The target was a bacterial thioredoxin domain-containing protein: MFEGFKEVTDKDFYKAVMMNPKPSVVVFTDPNNPANEQIKPILEKYQKLYGDKIDFFYMDVTKNTSFEDFGIFNFPAILYFRDTMELDRHDFIPTEEMVEQAIKRLLRMV

The starting binder was an antibody Fv: VH: EVQLQESGPSLVKPSQTLSLTCSVTGDLIRNFFWSWIRKFPGNKLEYMGYIFSSGRTYYHPSLKSRISITRDTSKNQYYLQLNSVTTEDTATYYCASFQKDVWGAGTTVTVSS VL: DIVLTQSPATLSVTPGDSVSLSCRASQSIDDDLHWYQQKSHESPRLLIKYASTRESGIPSRFSGSGSGTDFTLSINSVETEDFGMYFCQQFDLRSSTFGGGTKLEIK

Backbone model:
């Protein structure tokens, strides 16, 4: 789906993301959504740059329901977590600049 | 550091509504899970429910018809309401966050005529 | 519904003894099992998370093991401050339950 991303499901989302001592980026999407191709190059770039400092995940919204707990209604959606807290979200197709800004906030670089 | 403190009445009459407040300091309550747990006489713990960052709630099935958990993010507080209480609701009530590994000191509520 | 069954209900021991407390889940919960200590007039304190990970500040005499349905909390060389109630908890995104507890008391 996304190169270098780990899949999370309803069974492991809490442990993998919410209890993670590292920051995380989670993509919530239908794997068959053609809009995924618009975000894939951007997100895979940042996974390669920061994958040792940030855990990158995706959730298949056709097989899981826990995304509803976050009030996500538009897909693909990208949520940014640090210290058990959502810092940012893009529930629309972001520009690369928007993703970079969110990543820098996760890493305390801005 | 995160701290939680319960407040509310220590005595409630049967059939009334029990209302408790959890005041949170050291973090913002729009974080993930904020829970209510109670301990009955006899040292049995019951997870009552929680409120999530979106405002969605999950409740123990035995309480679903009587419980409400809400929040006020401007006051950094979240609340428990338990309707139609009986003497069997007598317990020590705790607010807690399992993500932050913090519990309030607990408040004992007696339901009695 | 997941049911956690703790045994024994009471353990009577002398300081210095080593003990094991059991928690059995009614169905597999992988490693989503946590151990708490609660002393009289105190709030519960997390000892072990995810079956075997000791929480920061918890003495090394406490250890946890198991996965699936059978879990154990071990206390190597019990100290006088260890007496009290011990609870196991299962918690994931959608459900939470506590075991009935084991009382650790002085013989």
């Amino acid at each position: 789906m996304f190169e270098g991303f780990k899949e999370v499901t309803d069974k492991d989302f809490y442990k993998a993301v919410m209890m993670n001592p590292k920051p995380s980026v989670v993509v919530f999407t239908d794997p068959n959504n053609p809009a995924n191709e618009q975000i894939k190059p951007i997100l895979e770039k940042y996974q390669k740059l920061y994958g040792d400092k940030i855990d990158f995940f995706y959730m298949d919204v056709t097989k899981n329901t826990s995304f509803e707990d976050f009030g996500i209604f538009n897909f693909p959606a990208i949520l940014y977590f640090r210290d058990t807290m959502e810092l940012d979200r893009h529930d629309f197709i972001p520009t690369e600049e928007m993703v970079e800004q969110a990543i820098k906030r996760l890493l305390r670089m801005v | 550091e995160v701290q939680l403190q319960e407040s509310g009445p220590s005595l409630v009459k049967p059939s009334q509504t029990l209302s408790l407040t959890c005041s949170v300091t050291g973090d913002l309550i729009r974080n993930f899970f904020w829970s209510w747990i109670r301990k009955f006489p006899g040292n049995k713990l019951e997870y009552m429910g929680y409120i999530f960052s979106s405002g969605r709630t999950y409740y123990h099935p035995s309480l679903k018809s009587r419980i409400s958990i809400t929040r006020d993010t401007s006051k950094n507080q979240y609340y428990l309401q338990l309707n139609s209480v009986t003497t069997e609701d007598t317990a020590t009530y705790y607010c807690a966050s399992f993500q932050k590994d913090v519990w309030g000191a607990g408040t004992t509520v007696t339901v009695s005529s | 519904d997941i049911v956690l069954t703790q045994s024994p209900a009471t353990l009577s021991v002398t300081p210095g003894d080593s003990v094991s407390l059991s928690c059995r889940a009614s169905q597999s919960i992988d490693d989503d099992l946590h151990w708490y200590q609660q002393k009289s007039h105190e709030s519960p304190r997390l000892l072990i998370k995810y079956a075997s990970t000791r929480e920061s500040g918890i003495p090394s005499r406490f250890s946890g093991s198991g996965s699936g349905t059978d879990f154990t909390l071990s206390i190597n060389s019990v100290e006088t401050e260890d007496f009290g109630m011990y609870f196991c908890q299962q918690f994931d995104l959608r459900s939470s339950t506590f075991g009935g507890g084991t009382k650790l008391e002085i013989k």

Binder residues carry H: or L: for the heavy or light chain, numbered sequentially along each, while target residues have no prefix. The site combined a largely hydrophobic surface (Y14, M18, M19, F70 and M85) with polar T84 and charged K15, E68, D69 and E86. At the start, H:F32 lay against the hydrophobic surface, H:F33 met Y14, L:D31 paired with K15, and both H:R56 and L:R94 formed salt bridges with D69.

All structures and outcomes here are a model's predictions, plausible but untested by experiment. Each mutant was built on and compared with the baseline, the best design up to that point.

On a quick pass, H:F32N + L:E55A seemed to hurt predicted binding. H:F32 had touched M18, F70, F81, T84 and M85, a spread that a small, polar asparagine would struggle to cover, while L:E55 had no stable contact. The mutant could not be placed reliably on the target, so lost packing was only a possible cause.

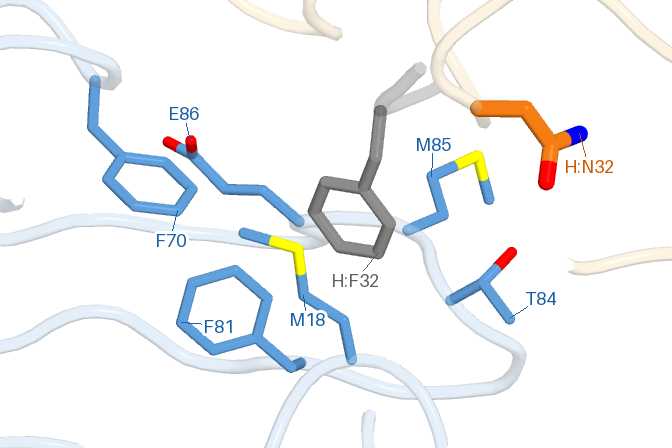
H:F32N is overlaid on the baseline pose near M18, F70 and M85, with the old side chain gray, the new one orange and target residues blue. The close-ups each come from a single predicted structure, whose polar contacts are dashed; the text follows the consensus of the predictions, so the two can differ.

According to the prediction, L:D30N + L:L93D made the binder far worse at holding the target. L:L93 had rested on S66, and L:D30 had no regular partner. An aspartate at L:93 may have been repelled by nearby D69, though there was no trustworthy pose to check.

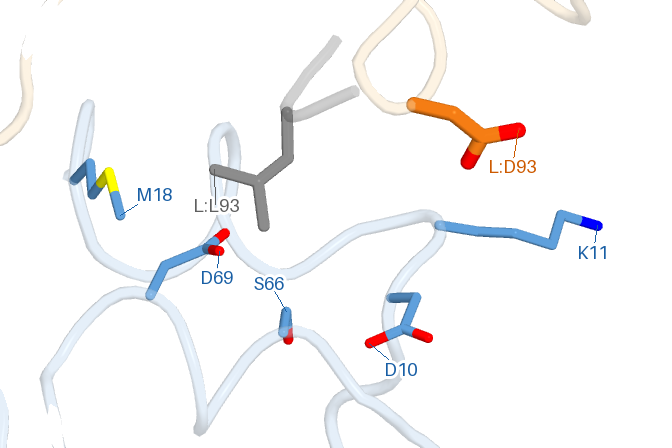
L:L93D is overlaid on the baseline pose near D10, S66 and D69.

H:F98M + L:R94K yielded a binder predicted to be looser. H:F98 had only grazed Y14, but L:R94 had hydrogen-bonded to T65 and its backbone while pairing with D69. Lysine keeps the charge but lacks arginine's broad set of hydrogen-bond donors, which may have mattered here. The new geometry was uncertain.

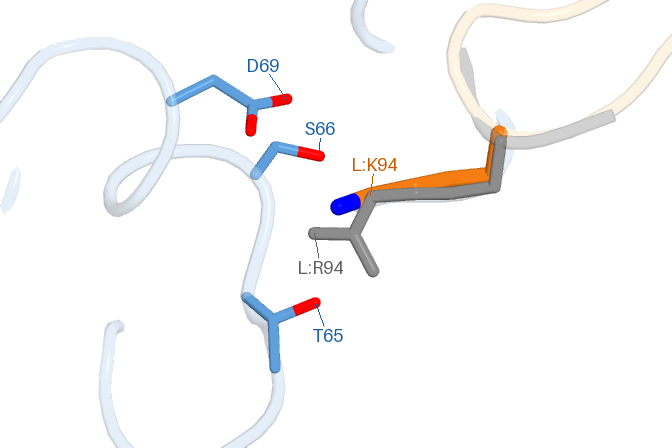
L:R94K is shown with T65, S66 and D69.

H:N31I + H:S53T + L:D31P appeared to weaken binding in the model. H:N31 had leaned on M85, and H:S53 had brushed F70. Proline could not keep the salt bridge from L:D31 to K15, a plausible cost, but with three substitutions and no dependable pose the cause stayed open.

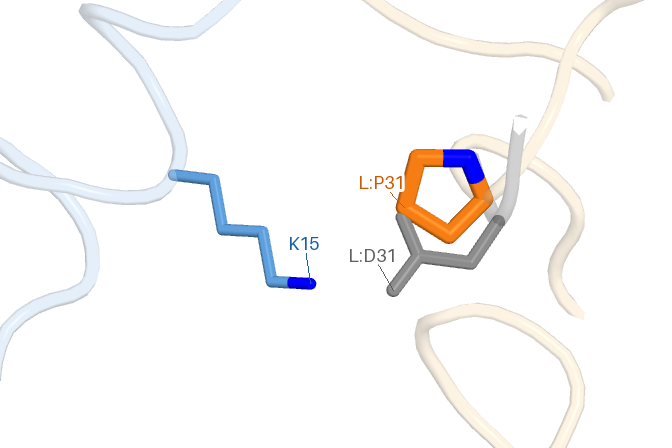
L:D31P is overlaid on the baseline pose beside K15.

In the prediction, H:S53P + H:S54I + L:Y50N left the binder with a poorer hold. H:S54 had hydrogen-bonded to the D69 backbone, and L:Y50 had lain along K15. Removing the serine hydroxyls, stiffening their loop or losing the tyrosine ring could each have hurt; the pose was unresolved.

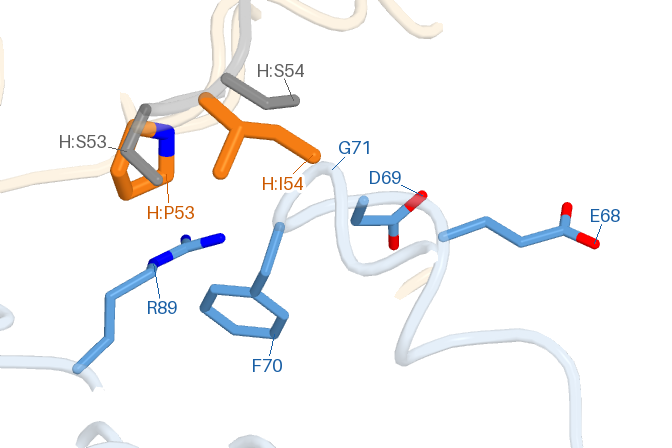
H:S53P + H:S54I is overlaid on the baseline pose near E68, D69 and F70.

H:F98M + L:L93A gave a looser modelled binder, again with no reliable placement. Alanine offered S66 less surface than leucine had, and methionine replaced the ring beside Y14. Both mutants containing H:F98M had lost ground, but neither isolated it.

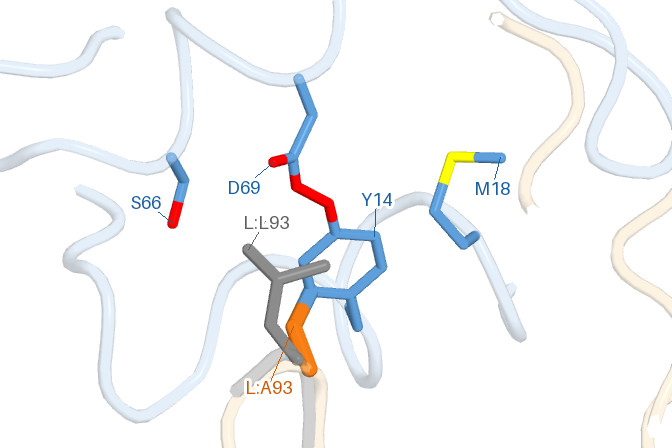
L:L93A is shown with Y14, S66 and D69.

A quick look at H:L28S + H:F32N + H:K100F suggested a large gain in predicted binding, and it became the baseline. H:N32 kept only the M85 contact, and neither H:S28 nor H:F100 engaged the target steadily. The gains lay elsewhere: H:V2 and H:D27 settled against M85, and H:N31 traded its M85 contact for a backbone-to-backbone hydrogen bond with E86. Meanwhile, H:R56 stopped packing against E68 and D69.

A smaller residue at H:32 may have let the first heavy-chain loop align with the target's strand. However, H:F32N had also appeared in a losing mutant, so its companions seemed to matter.

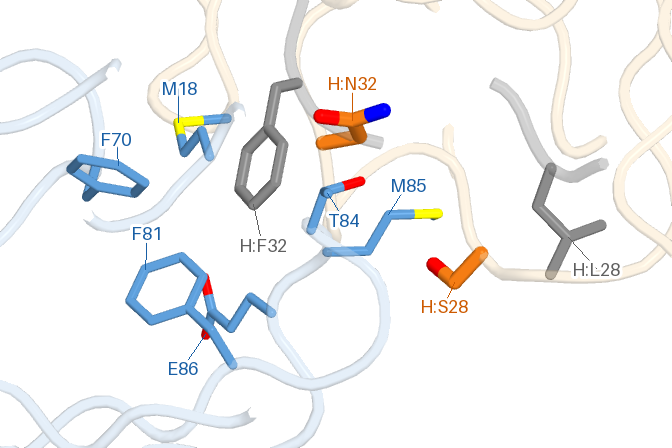
H:L28S + H:F32N is shown with M18, F70, M85 and E86.

According to the model, H:F33P + H:S53A + L:L93Q made the hold far worse, with no convincing pose. In the new baseline, H:F33 spanned Y14, M18, D69 and F70, H:S53 bonded to the D69 backbone, and L:L93 touched Y14. Replacing a broad aromatic ring with a backbone-constraining proline was a likely contributor.

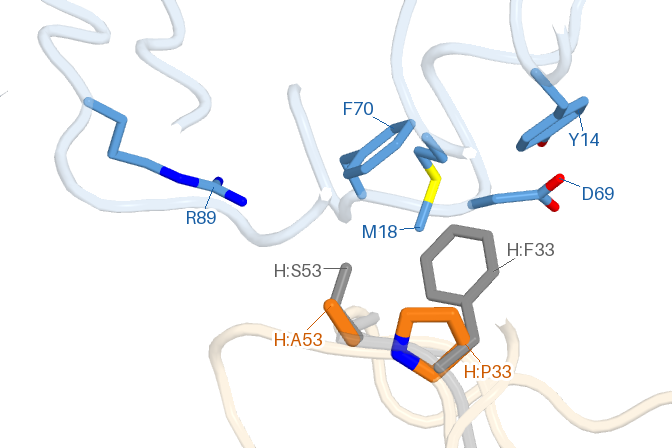
H:F33P + H:S53A is overlaid on the baseline pose near Y14, M18, D69 and F70.

H:Y58N + L:R94K yielded a tighter predicted binder and was carried forward. Position H:58 made no lasting contact before or after, and L:K94 preserved the D69 salt bridge, so the contacts did not explain the gain. L:R94 had already lost its T65 bonds, perhaps making lysine easier to accept than before.

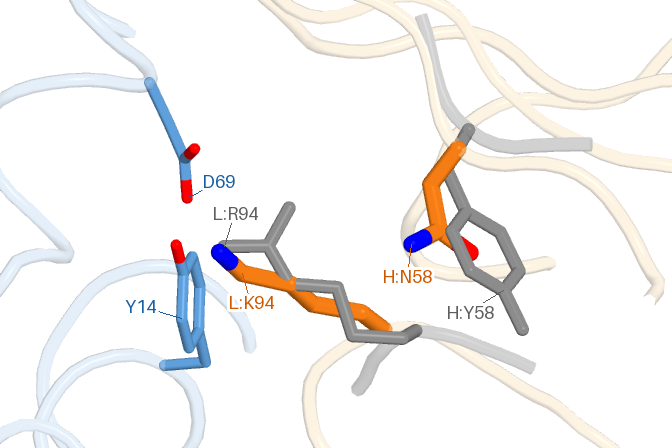
H:Y58N + L:R94K is shown with Y14 and D69.

H:S53I + H:R56K + L:F91M seemed to help computed binding and became the baseline. H:I53 bonded to the D69 backbone through its own backbone and added packing against F70 and E86. L:M91 touched M19 as the phenylalanine had. The salt bridges from H:56 to E68 and L:K94 to D69 disappeared, as did a hydrogen bond from H:S54 to the D69 backbone. Isoleucine's added nonpolar surface may have outweighed these losses, though it was not tested alone.

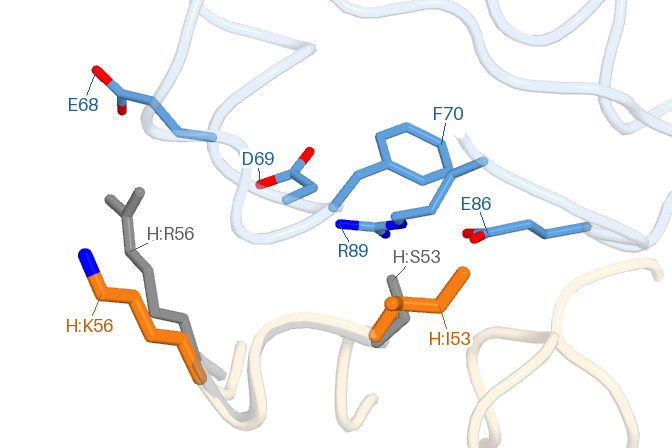
H:S53I + H:R56K is shown with E68, D69, F70 and E86.

By the prediction, L:D31E + L:K49W made the binder worse at holding the target. The framework tryptophan packed against M19, which lysine had only skimmed, but L:E31 lost the K15 salt bridge. Glutamate has aspartate's charge and one more methylene, so the pairing probably depended on length too.

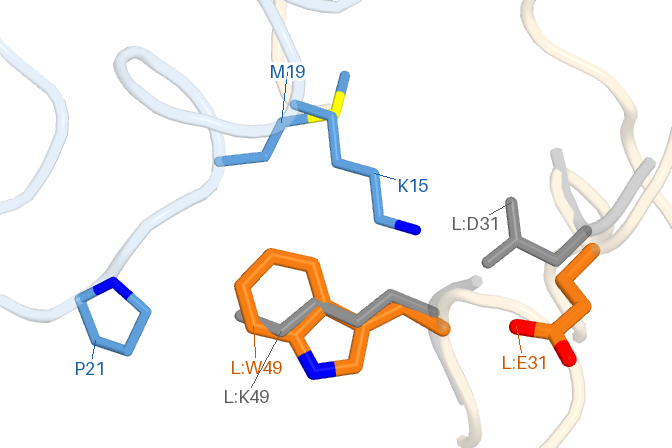
L:D31E + L:K49W is shown with K15, M19 and P21.

H:Q99F + L:L93W produced a binder expected to be far looser. H:Q99 had hydrogen-bonded to the backbones of M18 and T84 and to the T84 side chain. Phenylalanine touched Y14, M18 and M19 but could supply none of those bonds. Although L:W93 added D10 and S66 to its Y14 contact, H:F33 lost M18, and H:F98 lost both M18 and M19. The extra bulk apparently displaced useful packing.

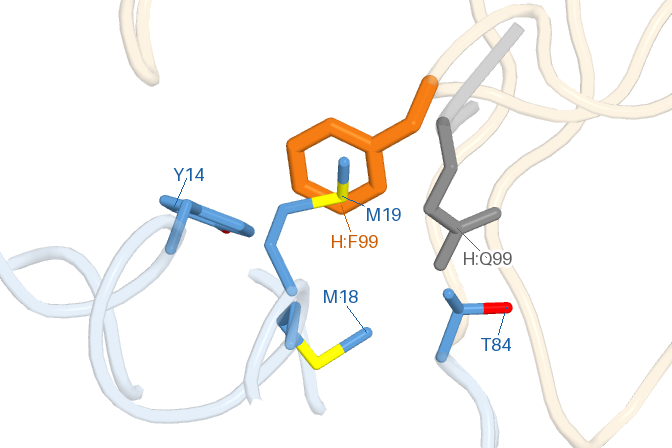
H:Q99F is shown with Y14, M18, M19 and T84.

On a quick pass, H:N31R + H:N32F seemed to hurt predicted binding badly. Both new side chains touched M85, but H:31 lost its backbone bond to E86, H:Q99 lost its bonds to T84, and H:F33 left M18. Restoring the original phenylalanine did not restore its broad contacts, suggesting that the loop now sat differently.

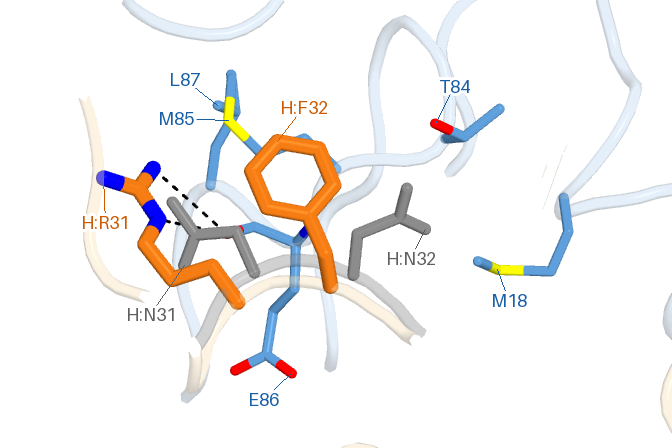
H:N31R + H:N32F is shown with T84, M85 and E86.

According to the prediction, H:N32K + L:D31G + L:K49R left a far weaker hold. H:K32 bonded to T84 while H:Q99 lost its own bonds there, as though the two competed. Glycine gave up the K15 salt bridge, L:R49 scarcely reached M19, and H:N31 shifted its packing from E86 to M85. A recovered bridge from L:K94 to D69 was evidently too little compensation.

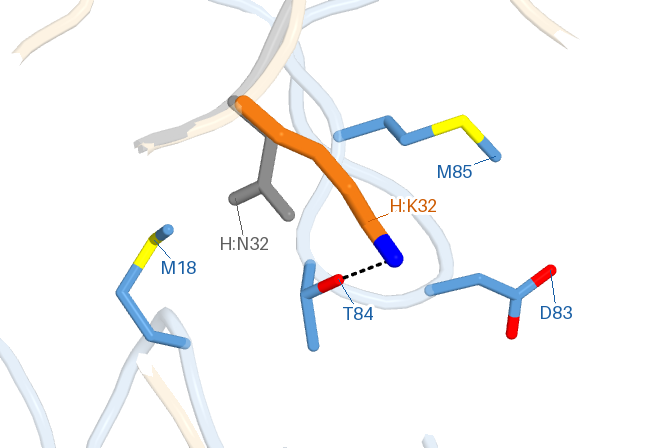
H:N32K is shown with M18, T84 and M85.

L:Y50L + L:L93I yielded a binder predicted to be about equivalent to the baseline, which was retained. L:L50 still touched K15 and M19, and L:I93 still met Y14. M19 gained L:H34 as a partner while losing H:F98 and H:Q99. Both substituted positions appeared to tolerate another hydrophobic side chain.

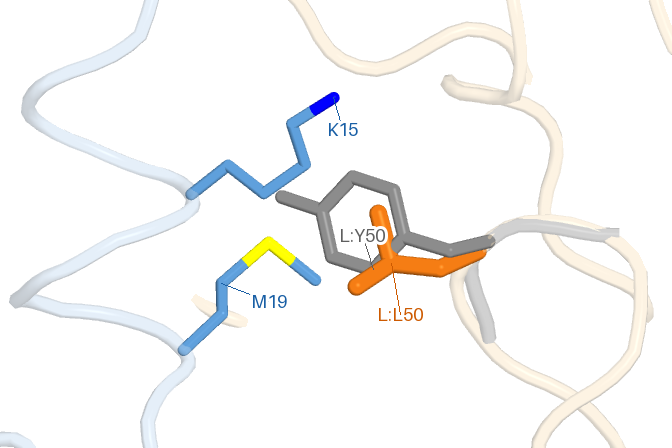
L:Y50L is shown with K15 and M19.

H:F52R + H:F98L appeared to damage modelled binding severely, leaving no credible pose. H:F52 had rested on D69, and H:F98 by now covered Y14, M18 and M19. Arginine near an aspartate looks attractive on paper, but any charge benefit may have been outweighed by losing two flat packing surfaces.

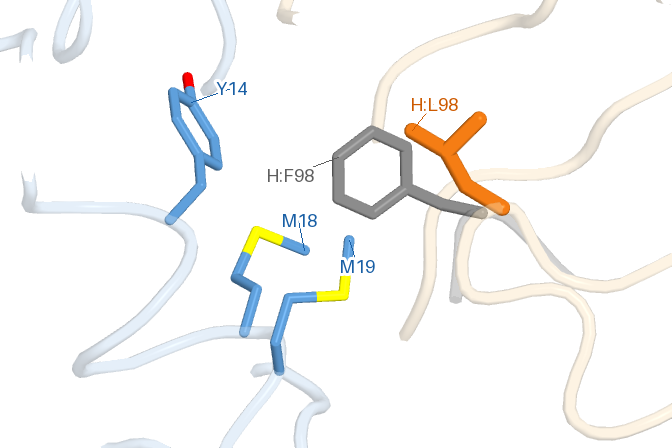
H:F98L is shown with Y14, M18 and M19.

In the model, H:N32F + H:I53Y + L:D32N worsened the binder's hold. The pose shifted, with H:F32 reaching M18, F81 and T84, H:Y53 bonding to E86, H:Y50 bonding to D69, and L:N32 grazing K11 and K15. However, the backbone bonds from H:N31 to E86 and H:53 to D69 were lost. The new contacts seemed to be worth less than the alignment they replaced.

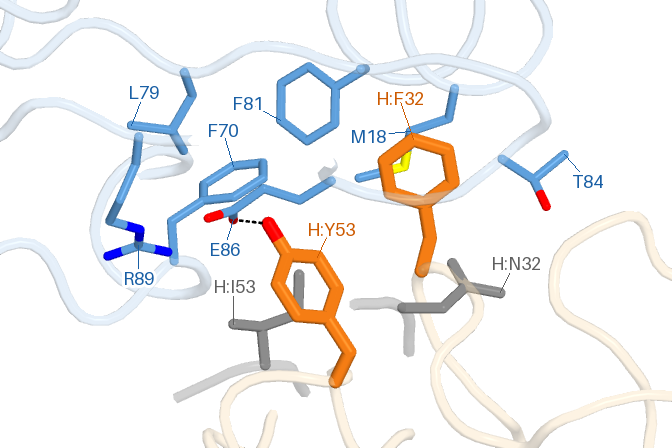
H:N32F + H:I53Y is shown with M18, F70, F81, T84 and E86.

H:S54M + H:Q99S + L:Y50F gave a far looser predicted binder that could not be confidently positioned. H:S54 had sat against D69, backbone bonded to backbone, where methionine may have been too bulky. Serine at H:99 was probably too short to bridge M18 and T84. L:Y50F kept the ring that had met K15 and M19, making it the least likely cause.

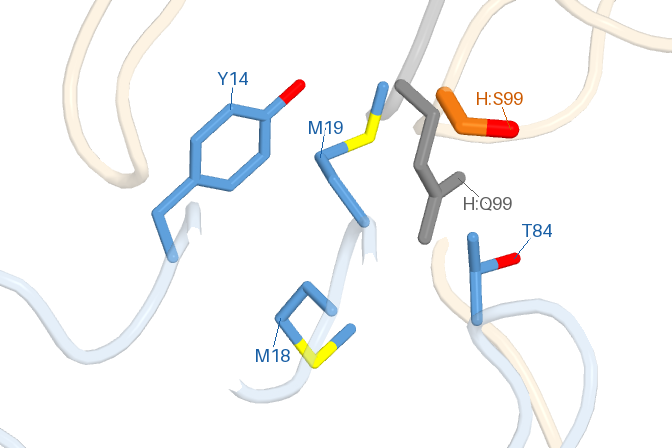
H:Q99S is shown with M18, M19 and T84.

The best design overall, predicted to bind far better than the start, carried H:L28S + H:F32N + H:S53I + H:R56K + H:Y58N + H:K100F + L:F91M + L:R94K: VH: EVQLQESGPSLVKPSQTLSLTCSVTGDSIRNNFWSWIRKFPGNKLEYMGYIFISGKTNYHPSLKSRISITRDTSKNQYYLQLNSVTTEDTATYYCASFQFDVWGAGTTVTVSS VL: DIVLTQSPATLSVTPGDSVSLSCRASQSIDDDLHWYQQKSHESPRLLIKYASTRESGIPSRFSGSGSGTDFTLSINSVETEDFGMYFCQQMDLKSSTFGGGTKLEIK

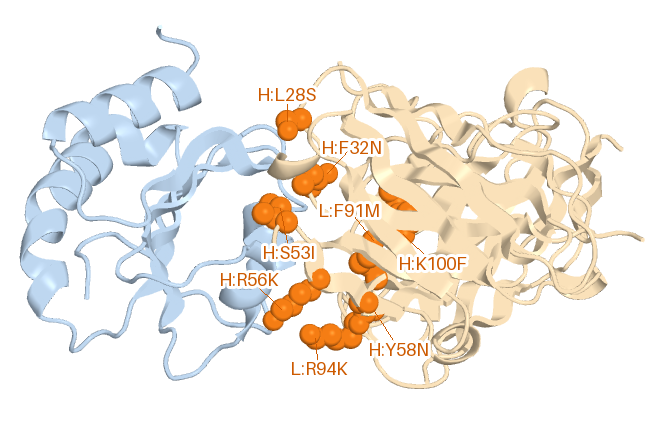
The whole final complex is shown with the target pale blue, the binder pale orange and side chains that differ from the start as orange spheres.

Against this target, the predictions favored heavy-chain loops that met the target backbone directly, with H:N31 bonding to E86, and H:I53 and H:S54 to D69. That arrangement went with a compact asparagine at H:32, introduced alongside H:S28 and H:F100, and with H:V2 and H:D27 against M85. They also favored glutamine at H:99 to link M18 and T84, aromatic rings at H:33 and H:98 over Y14 and M18, another at H:52 against D69, and isoleucine at H:53 beside F70. On the light chain, the preferred pattern was aspartate at L:31 for K15 and hydrophobic side chains at L:50, L:91 and L:93. Salt bridges to E68 and D69 appeared dispensable.

The predictions disfavored enlarging H:32 once this arrangement had formed, replacing H:Q99 or L:D31, putting proline at contacting loop positions, and making L:93 small or polar. Because the substitutions always came in groups, these preferences remained inferences, but new side-chain contacts repeatedly failed to pay for breaking the hydrogen bonds to T84 or the E86 backbone.